A surface that mixes charged and greasy side chains poses a chemical problem: a binder must cover the nonpolar parts without stripping water from charges it cannot pair. This site, on the reductase component of 4-hydroxyphenylacetate 3-monooxygenase from Salmonella dublin, sets arginines and glutamates among methionines, threonines and aromatic rings.

The target sequence: MQVDEQRLHFRDAMASLAAAVNIVTTAGHAGRCGITATAVCSVTDTPPSVMVCINANSAMNPVFQGNGRLCINVLNHEQELMARHFAGMTGMAMEERFHQPCWQNGPLGQPVLNGALAGLEGEISEVQTIGTHLVYLVAIKNIILSQDGHGLIYFKRRFHPVRLEMEAPV

The starting binder, a nanobody of 118 residues: EVQLVESGGGLVQAGGSLRLSCAASGFTFSSRALGWYRQAPGKQRVVVASILNDGFTYYPDSVKGRFTISRDNAKNTVYLQMNSLKPEDTAVYYCAKLREIDDYEQHWGQGTQVTVSS

Computed backbone of the complex, before any changes:
């Protein structure tokens, strides 16, 4: 089957849009899983709401929807390896990814990555199918902030640290 | 169409070496993560090596130090050098095009048998 050239151009254009790297996790009666995602966006702060896009073919969608809750883990610059694992780039099995001691449950019972810049736990309020993806609207109920850390972005299909520069001398 | 064709499998004595090759087509090879998986009879298919587009490699502990993945982007080929082979390495070995953040589909080759006799 020939890959649509317009789809490839679109993916290349979106690869030029530098984006924060997140790991979106869920735990509950439907199971435990997580996925690295860059399609995460603040929608409003009244009430605090975020949207997340996940490929519709992902076997994780029934788990997210069954649990009805998730955490958005905003990664710091030192968490690239975890991002590669949860992106499926290394082939590591899902339960092995969570065996790392850096995962702890937050107040809503969702897996929160220690040392992440932020952990945003919430309840899924709406799910909409658009093309090849599900769009989750998430009402944020709990926020955990890290005191330290630089950012991690995905740009041109590579991970990059984003470091805060010290104020330039006057 | 994505195509992955493995070769280089065979019968080898314990302690020996084999080099597997995987010829890839139907996608931009240099931009993708590639991997080798194995499946022993009655077992699940598990990763034994992966290599990302920037050269980062991952190995599970069971093969670390014995197996080496490499890629040749000019030939659209990924390799698995297997050294110090053990009878427990006996399996069908599969080449895979791994997931990326913007491409969730994972594709497999037909597999090549590796048999390690004691």
């Amino acid at each position: 089957m020939q890959v649509d050239e317009q789809r490839l151009h679109f993916r290349d254009a979106m690869a030029s849009l530098a984006a924060a790297v997140n790991i979106v996790t869920t735990a509950g009666h439907a199971g435990r899983c997580g996925i690295t995602a860059t399609a995460v966006c603040s929608v409003t702060d009244t009430p605090p709401s975020v949207m997340v896009c996940i490929n519709a073919n992902s076997a994780m969608n029934p788990v997210f929807q069954g649990n009805g809750r998730l955490c958005i883990n905003v990664l710091n610059h030192e968490q690239e390896l975890m991002a590669r694992h949860f992106a499926g780039m290394t082939g590591m099995a899902m339960e092995e990814r969570f065996h790392q001691p850096c995962w702890q449950n937050g107040p809503l019972g969702q897996p929160v990555l220690n040392g992440a810049l932020a952990g945003l736990e919430g309840e899924i309020s709406e799910v909409q199918t658009i093309g090849t993806h599900l769009v989750y609207l998430v009402a944020i109920k709990n926020i955990i902030l890290s005191q330290d850390g630089h950012g991690l972005i995905y740009f041109k299909r590579r991970f990059h640290p984003v470091r805060l520069e010290m104020e330039a001398p006057v | 169409e994505v195509q992955l064709v493995e070769s280089g499998g065979g019968l080898v004595q314990a302690g020996g070496s084999l080099r597997l090759s995987c010829a890839a087509s139907g996608f931009t090879f240099s931009s993708r993560a590639l991997g080798w998986y194995r499946q022993a009879p009655g077992k699940q298919r598990v990763v034994v090596a992966s290599i990302l587009n920037d050269g980062f490699t991952y190995y599970p502990d069971s093969v670390k130090g014995r197996f080496t993945i490499s890629r040749d982007n000019a030939k659209n080929t990924v390799y698995l050098q297997m050294n110090s082979l053990k009878p427990e390495d006996t399996a069908v070995y599969y080449c895979a095009k791994l997931r990326e953040i913007d491409d969730y589909e994972q594709h497999w080759g037909q597999g090549t048998q590796v048999t390690v006799s004691s």

Numbering runs sequentially along each chain and follows no antibody scheme. All structures and outcomes here are model predictions, and none has been checked by experiment. Each trial mutates the best design so far, called the reference, within its binding loops, the CDRs.

## Trial 1: N53E/Y58E

Both mutations lie in CDR2, where N53 grazes target R157 and Y58 rests against target H85, T90 and M92. Versus the reference, N53E/Y58E is predicted to bind worse. The binder shifts its pose, with E53 forming a salt bridge to target R157 and E58 another to R84. These ion pairs probably fail to repay the lost ring packing.

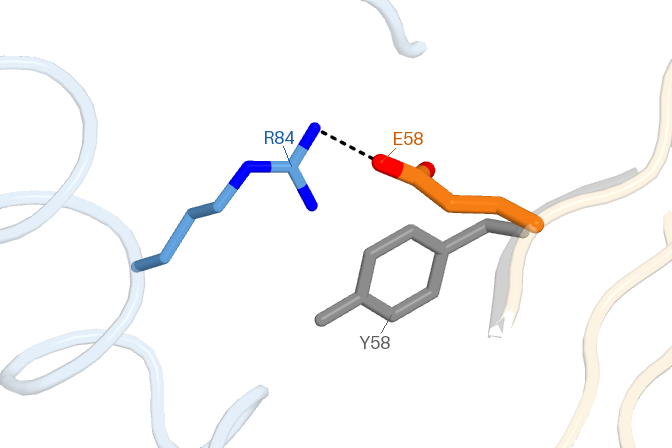
Y58E near target R84, with the old binder laid onto the new pose, the old side chain gray, the new one orange and the target residue blue. Each close-up shows one of several predicted models, with close polar atoms joined by dashes; the text goes by what most predictions agree on, which may be fewer bonds.

## Trial 2: Y58H

Histidine replaces the tyrosine lying against target H85, T90 and M92. For Y58H, the computed call is far worse. The model cannot place the binder reliably, so there are no new contacts to read. This single mutation shows that position 58 matters, perhaps because a smaller, more polar ring covers the patch poorly.

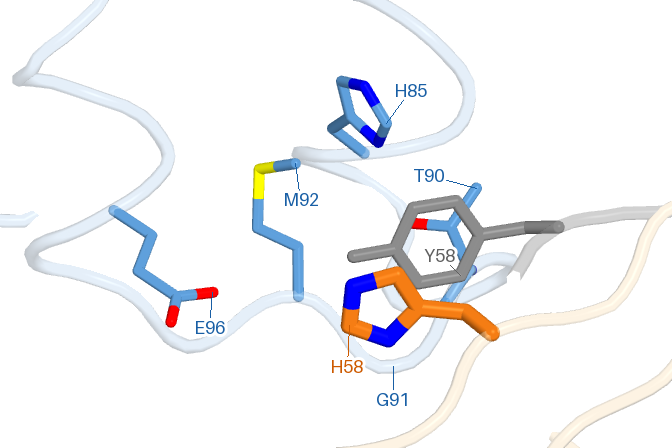
Y58H with target H85, T90, G91, M92 and E96.

## Trial 3: L52Y/N53W

In CDR2, L52 nestles against target R84 and M89, while N53 only brushes target R157. The change is L52Y/N53W, and the predicted verdict is strongly destabilizing for binding. No dependable pose emerges. Two bulky rings may crowd the interface, though either could be responsible.

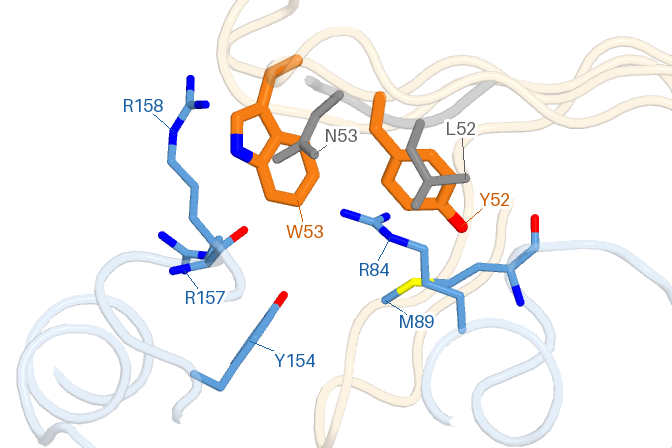
L52Y/N53W with target R84, M89, Y154, R157 and R158.

## Trial 4: Y58F/D102E

This pair removes the hydroxyl from the ring touching target H85, T90 and M92, and lengthens the CDR3 aspartate paired with target R157. The verdict on Y58F/D102E is reduced predicted binding.

F58 keeps target H85 and T90 but loses M92, and E102 trades the salt bridge for a hydrogen bond to target T38. Binder S50 also loses its hold on target T90. New contacts from binder N53, D54 and E105, to target R157, R158 and R7 respectively, apparently do not compensate.

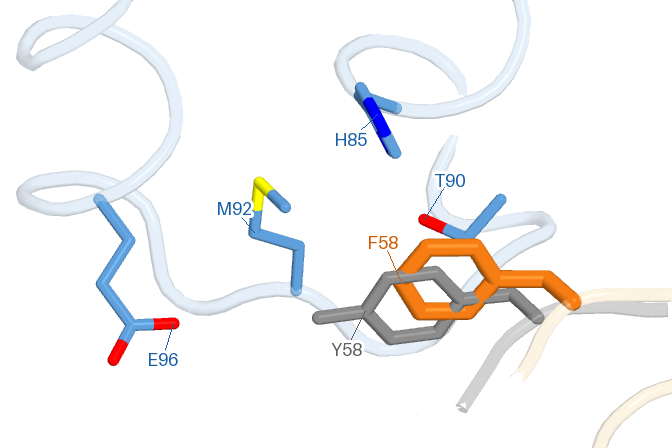
Y58F with target H85, T90, M92 and E96.

## Trial 5: Y58D/I101M

Binder Y58 covers target H85, T90 and M92, and I101 in CDR3 sits among target T36, M89, Y154 and F159. Versus the reference, Y58D/I101M is expected to bind far worse. Its placement is uncertain. Exchanging the ring for a short acid is a plausible cause, given the earlier results at 58, but the flexible methionine may contribute.

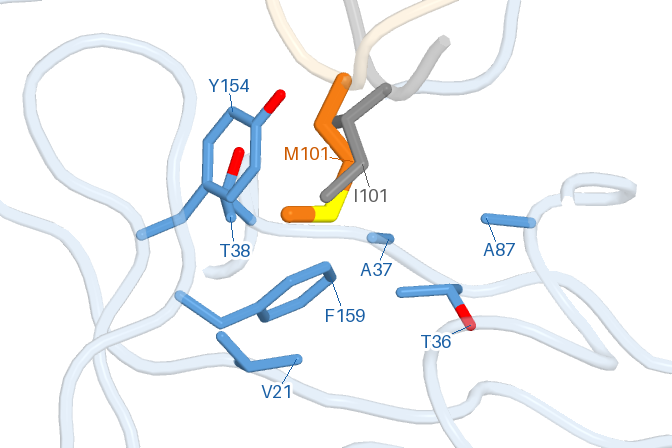
I101M amid target residues including T36, T38, Y154 and F159.

## Trial 6: S50Y

S50 in CDR2 fits against target T90 and hydrogen-bonds to its backbone. The modelled call on S50Y is far worse. The binder finds no convincing position. Serine's short reach implies a close approach to the target loop, which probably leaves no room for a tyrosine ring.

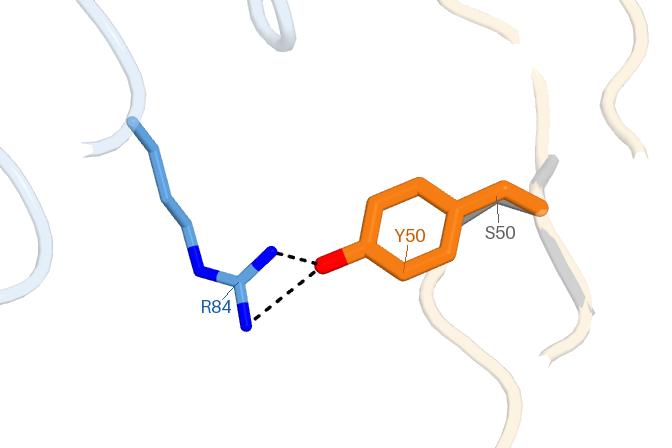
S50Y near target R84, with the old binder laid onto the new pose.

## Trial 7: N53D/Y104T

Binder N53 lightly touches target R157, while Y104 in CDR3 contacts target I35, N55 and S58 and hydrogen-bonds to S58. This variant, N53D/Y104T, is computed to be about neutral for binding, and the reference stays.

D53 forms a salt bridge with target R158, and T104 lies against target N55, N57 and S58. Binder E100 takes over target R157 from D102, whose backbone now bonds to target N55, and I101 loses target M89. Gains and losses may cancel, and a ring at 104 appears dispensable.

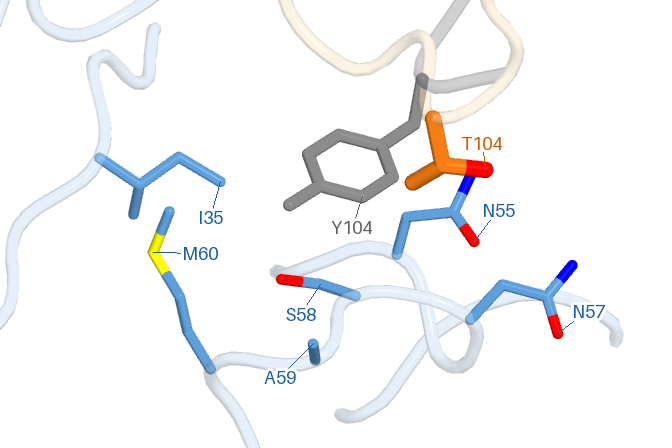
Y104T with target I35, N55, N57, S58, A59 and M60.

## Trial 8: F56D/I101G

F56 in CDR2 leans on target L81 and R84, and I101 meets target T36, M89, Y154 and F159. The verdict on F56D/I101G is greatly reduced binding in the model. No trustworthy arrangement results. Removing nonpolar bulk from two loops is the likely cause, although their shares cannot be separated.

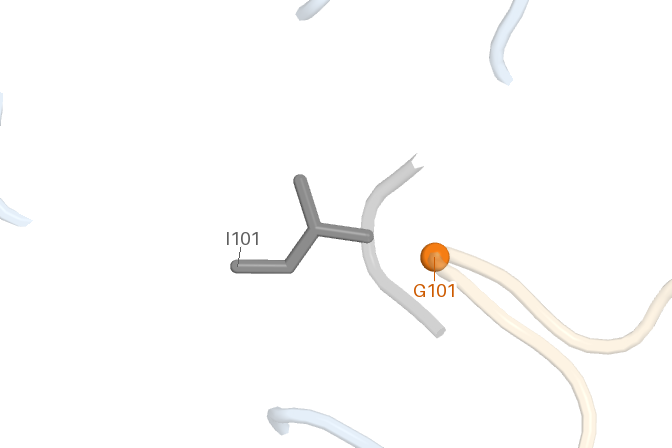
I101G, with the old binder laid onto the new pose and no target residue near enough to draw.

## Trial 9: N53D/F56D

Aspartates replace N53, at the edge of target R157, and F56, against target L81 and R84. Versus the reference, N53D/F56D is predicted to bind far worse. The contacts cannot be assigned reliably. Since N53D is tolerated alongside Y104T, suspicion falls on F56D: a carboxylate is a poor partner for leucine, and here it also adds charge near binder D54.

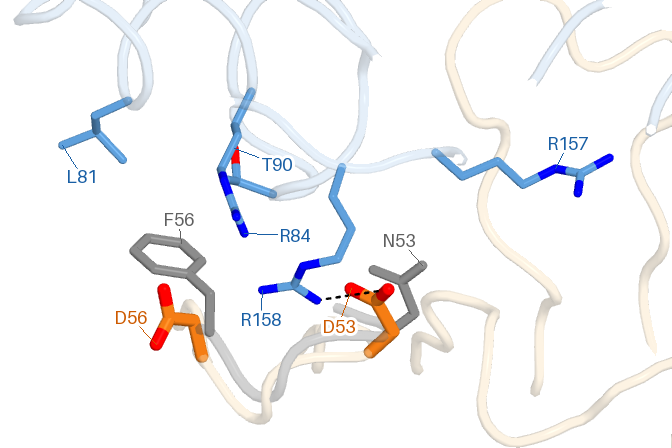
N53D/F56D with target L81, R84, T90, R157 and R158.

## Trial 10: D54T/F56S

D54 in CDR2 pairs with target R84 but sits near the like charge of target E80, while F56 covers target L81 and R84. For D54T/F56S, the predicted call is far worse. The pose is unresolved. Loss of the ring at 56 would explain this and both F56D results, though this trial alone cannot clear D54T.

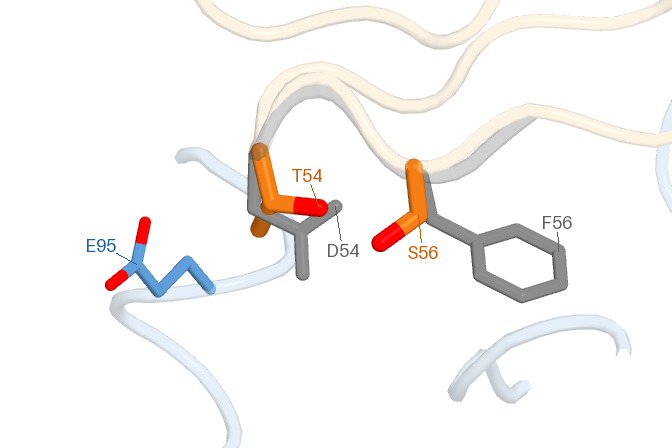
D54T/F56S near target E95, with the old binder laid onto the new pose.

## Trial 11: D54T/I101P

Binder D54 lies by target E80 and R84, and I101 fills the space by target T36, M89, Y154 and F159. The change is D54T/I101P, and the modelled verdict is strongly destabilizing for binding. The model settles on no clear pose. Proline shortens the side chain's reach and restricts the backbone, which may distort CDR3, but its effect is not isolated.

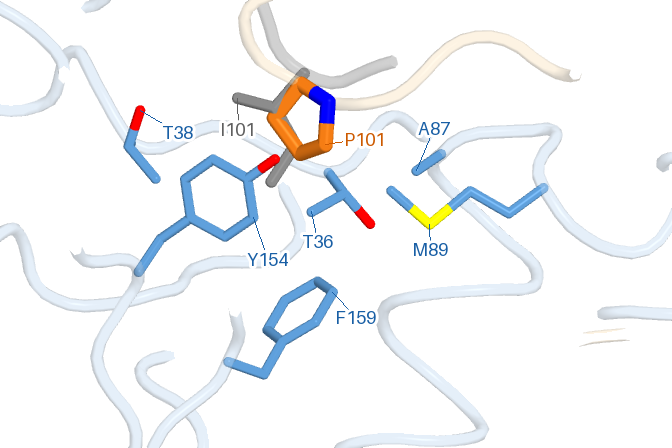
I101P with target T36, T38, A87, M89, Y154 and F159.

## Trial 12: R99P/Y104I

In CDR3, R99 skims target A87, G88 and M89, while Y104 touches target I35, N55 and S58, with a hydrogen bond to S58. The verdict on R99P/Y104I is greatly improved predicted binding, and this design becomes the reference.

P99 sits against target G88, and I104 against target N55, N57 and S58, while I101 loses target M89. Proline may hold the loop in a suitable shape, and it removes a positive charge facing an arginine-rich site. Isoleucine reaches the same residues as threonine in trial 7, perhaps with better packing. Neither mutation can take the credit alone.

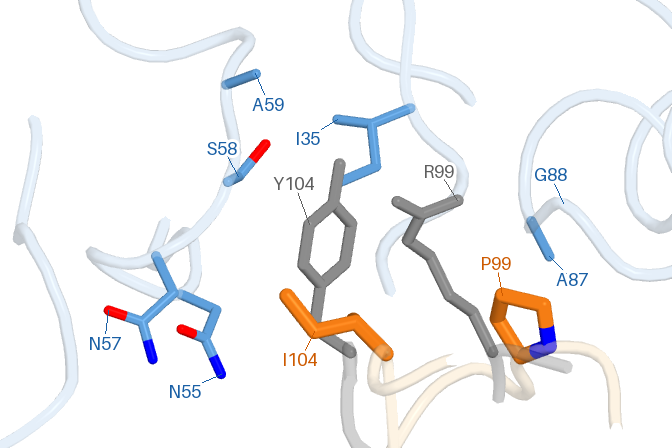
R99P/Y104I with target residues including N55, N57, S58, A87 and G88.

## Trial 13: D54T

Threonine now replaces D54 on its own, removing the charge that pairs with target R84 and lies close to target E80. Versus the reference, D54T is predicted to bind slightly better, and it is carried forward.

T54 hardly reaches R84, but binder N53 gains a hydrogen bond to that arginine, and Y58 gains contact with target E96. Relief of repulsion may just outweigh the lost salt bridge. The result also points to F56S and I101P as the likely liabilities in trials 10 and 11, although the reference has since changed.

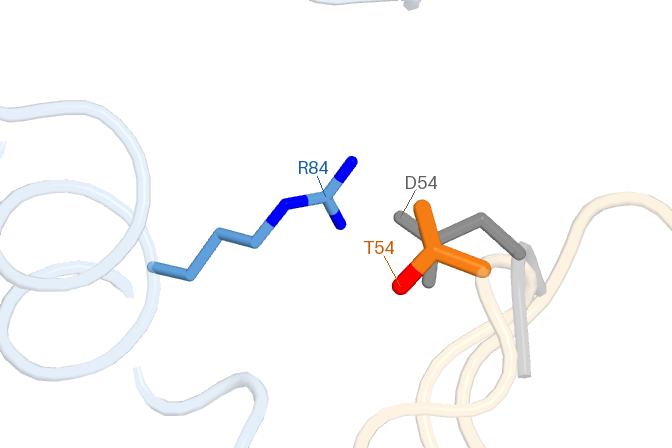
D54T with target R84.

## Trial 14: E100S

E100 in CDR3 makes only glancing contact with target M89, Y154 and R157. The computed call on E100S is no real difference, so the reference keeps glutamate. S100 just brushes target M89, binder D102 gains a hydrogen bond to target Y154, and P99 loses target G88. The side chain at 100 seems to contribute little.

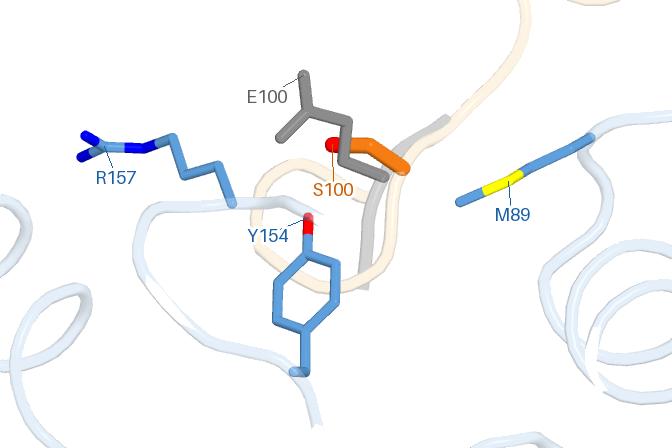
E100S with target M89, Y154 and R157.

## Trial 15: I101Y

In the current reference, I101 is tucked against target T36, T38, Y154 and F159. This variant, I101Y, is predicted to be strongly destabilizing for binding and is dropped.

Y101 touches target T36, A37, T38 and Y154 and hydrogen-bonds to both the backbone and side chain of T38, but loses F159. Neighbouring CDR3 residues gain contacts, yet in CDR2, N53, F56 and Y58 lose their links to target R84, L81 and T90 respectively. The larger ring probably unseats CDR2, so local gains come at a cost across the interface.

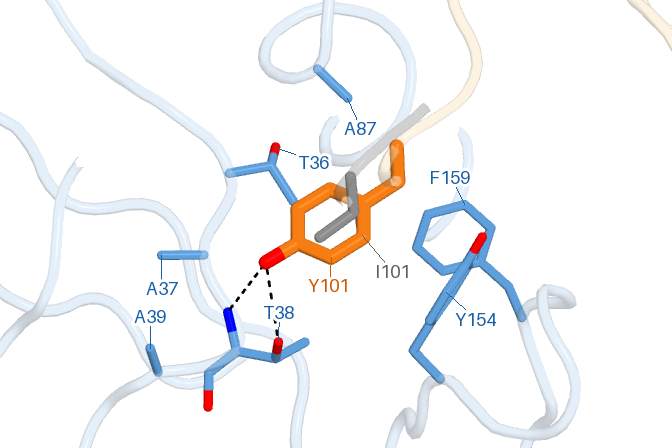
I101Y with target residues including T36, A37, T38, Y154 and F159.

## Trial 16: R32N/L98M

R32 in CDR1 has no lasting contact with the target, and L98 in CDR3 rests on target M89. The verdict on R32N/L98M is improved binding in the model, and both mutations are kept.

N32 likewise has no steady partner, M98 stays on target M89, and binder F56 gains target H85. These contacts do not clearly explain the gain. Methionine may fit more easily, or the lower positive charge may help.

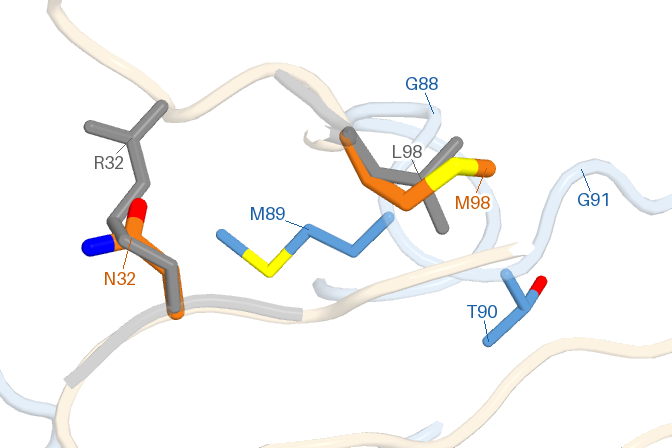
R32N/L98M with target G88, M89, T90 and G91.

## The resulting design

The overall best design carries R32N/D54T/L98M/P99 in place of the starting residues at those positions, together with Y104I; in full, R32N/D54T/L98M/R99P/Y104I. It is predicted to bind far better than the start, with a confidently modelled interface.

Its sequence: EVQLVESGGGLVQAGGSLRLSCAASGFTFSSNALGWYRQAPGKQRVVVASILNTGFTYYPDSVKGRFTISRDNAKNTVYLQMNSLKPEDTAVYYCAKMPEIDDIEQHWGQGTQVTVSS

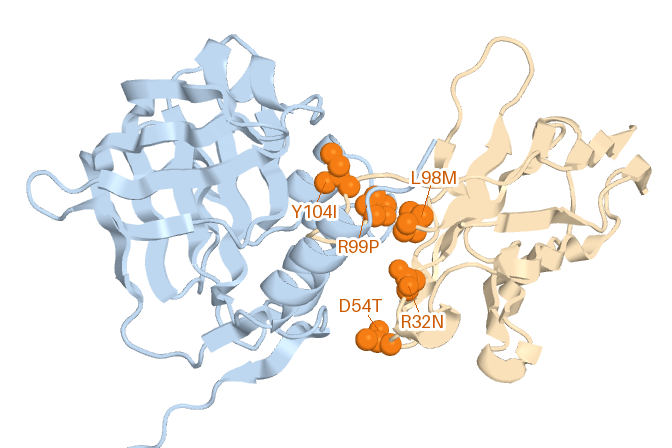
The whole final complex, with the target pale blue, the binder pale orange and the side chains that differ from the start as orange spheres.

The predictions favor a CDR2 that fits closely over the target stretch from L81 to E96. That means a small serine at 50, bonded to the backbone of target T90, and leucine at 52 against target R84, M89 and T90. Phenylalanine at 56 covers target L81, H85 and T90, while tyrosine at 58 covers T90 and M92 and hydrogen-bonds to E96.

In CDR3, they favor isoleucine at 101 against target T36, Y154 and F159. Methionine at 98, proline at 99 and isoleucine at 104 add nonpolar contact, though each arrives as part of a pair. Polar links complete the interface, from binder S31, N53 and D103 to target R158, R84 and R11 respectively. Position 54 slightly prefers neutral threonine to aspartate, and 100 accepts glutamate or serine.

The predictions disfavor bulk at 50, large rings at 52 and 53 together, and every tested design that replaces F56, Y58 or I101. In particular, they argue against trading the CDR2 aromatic rings for acids, even with target arginines close by.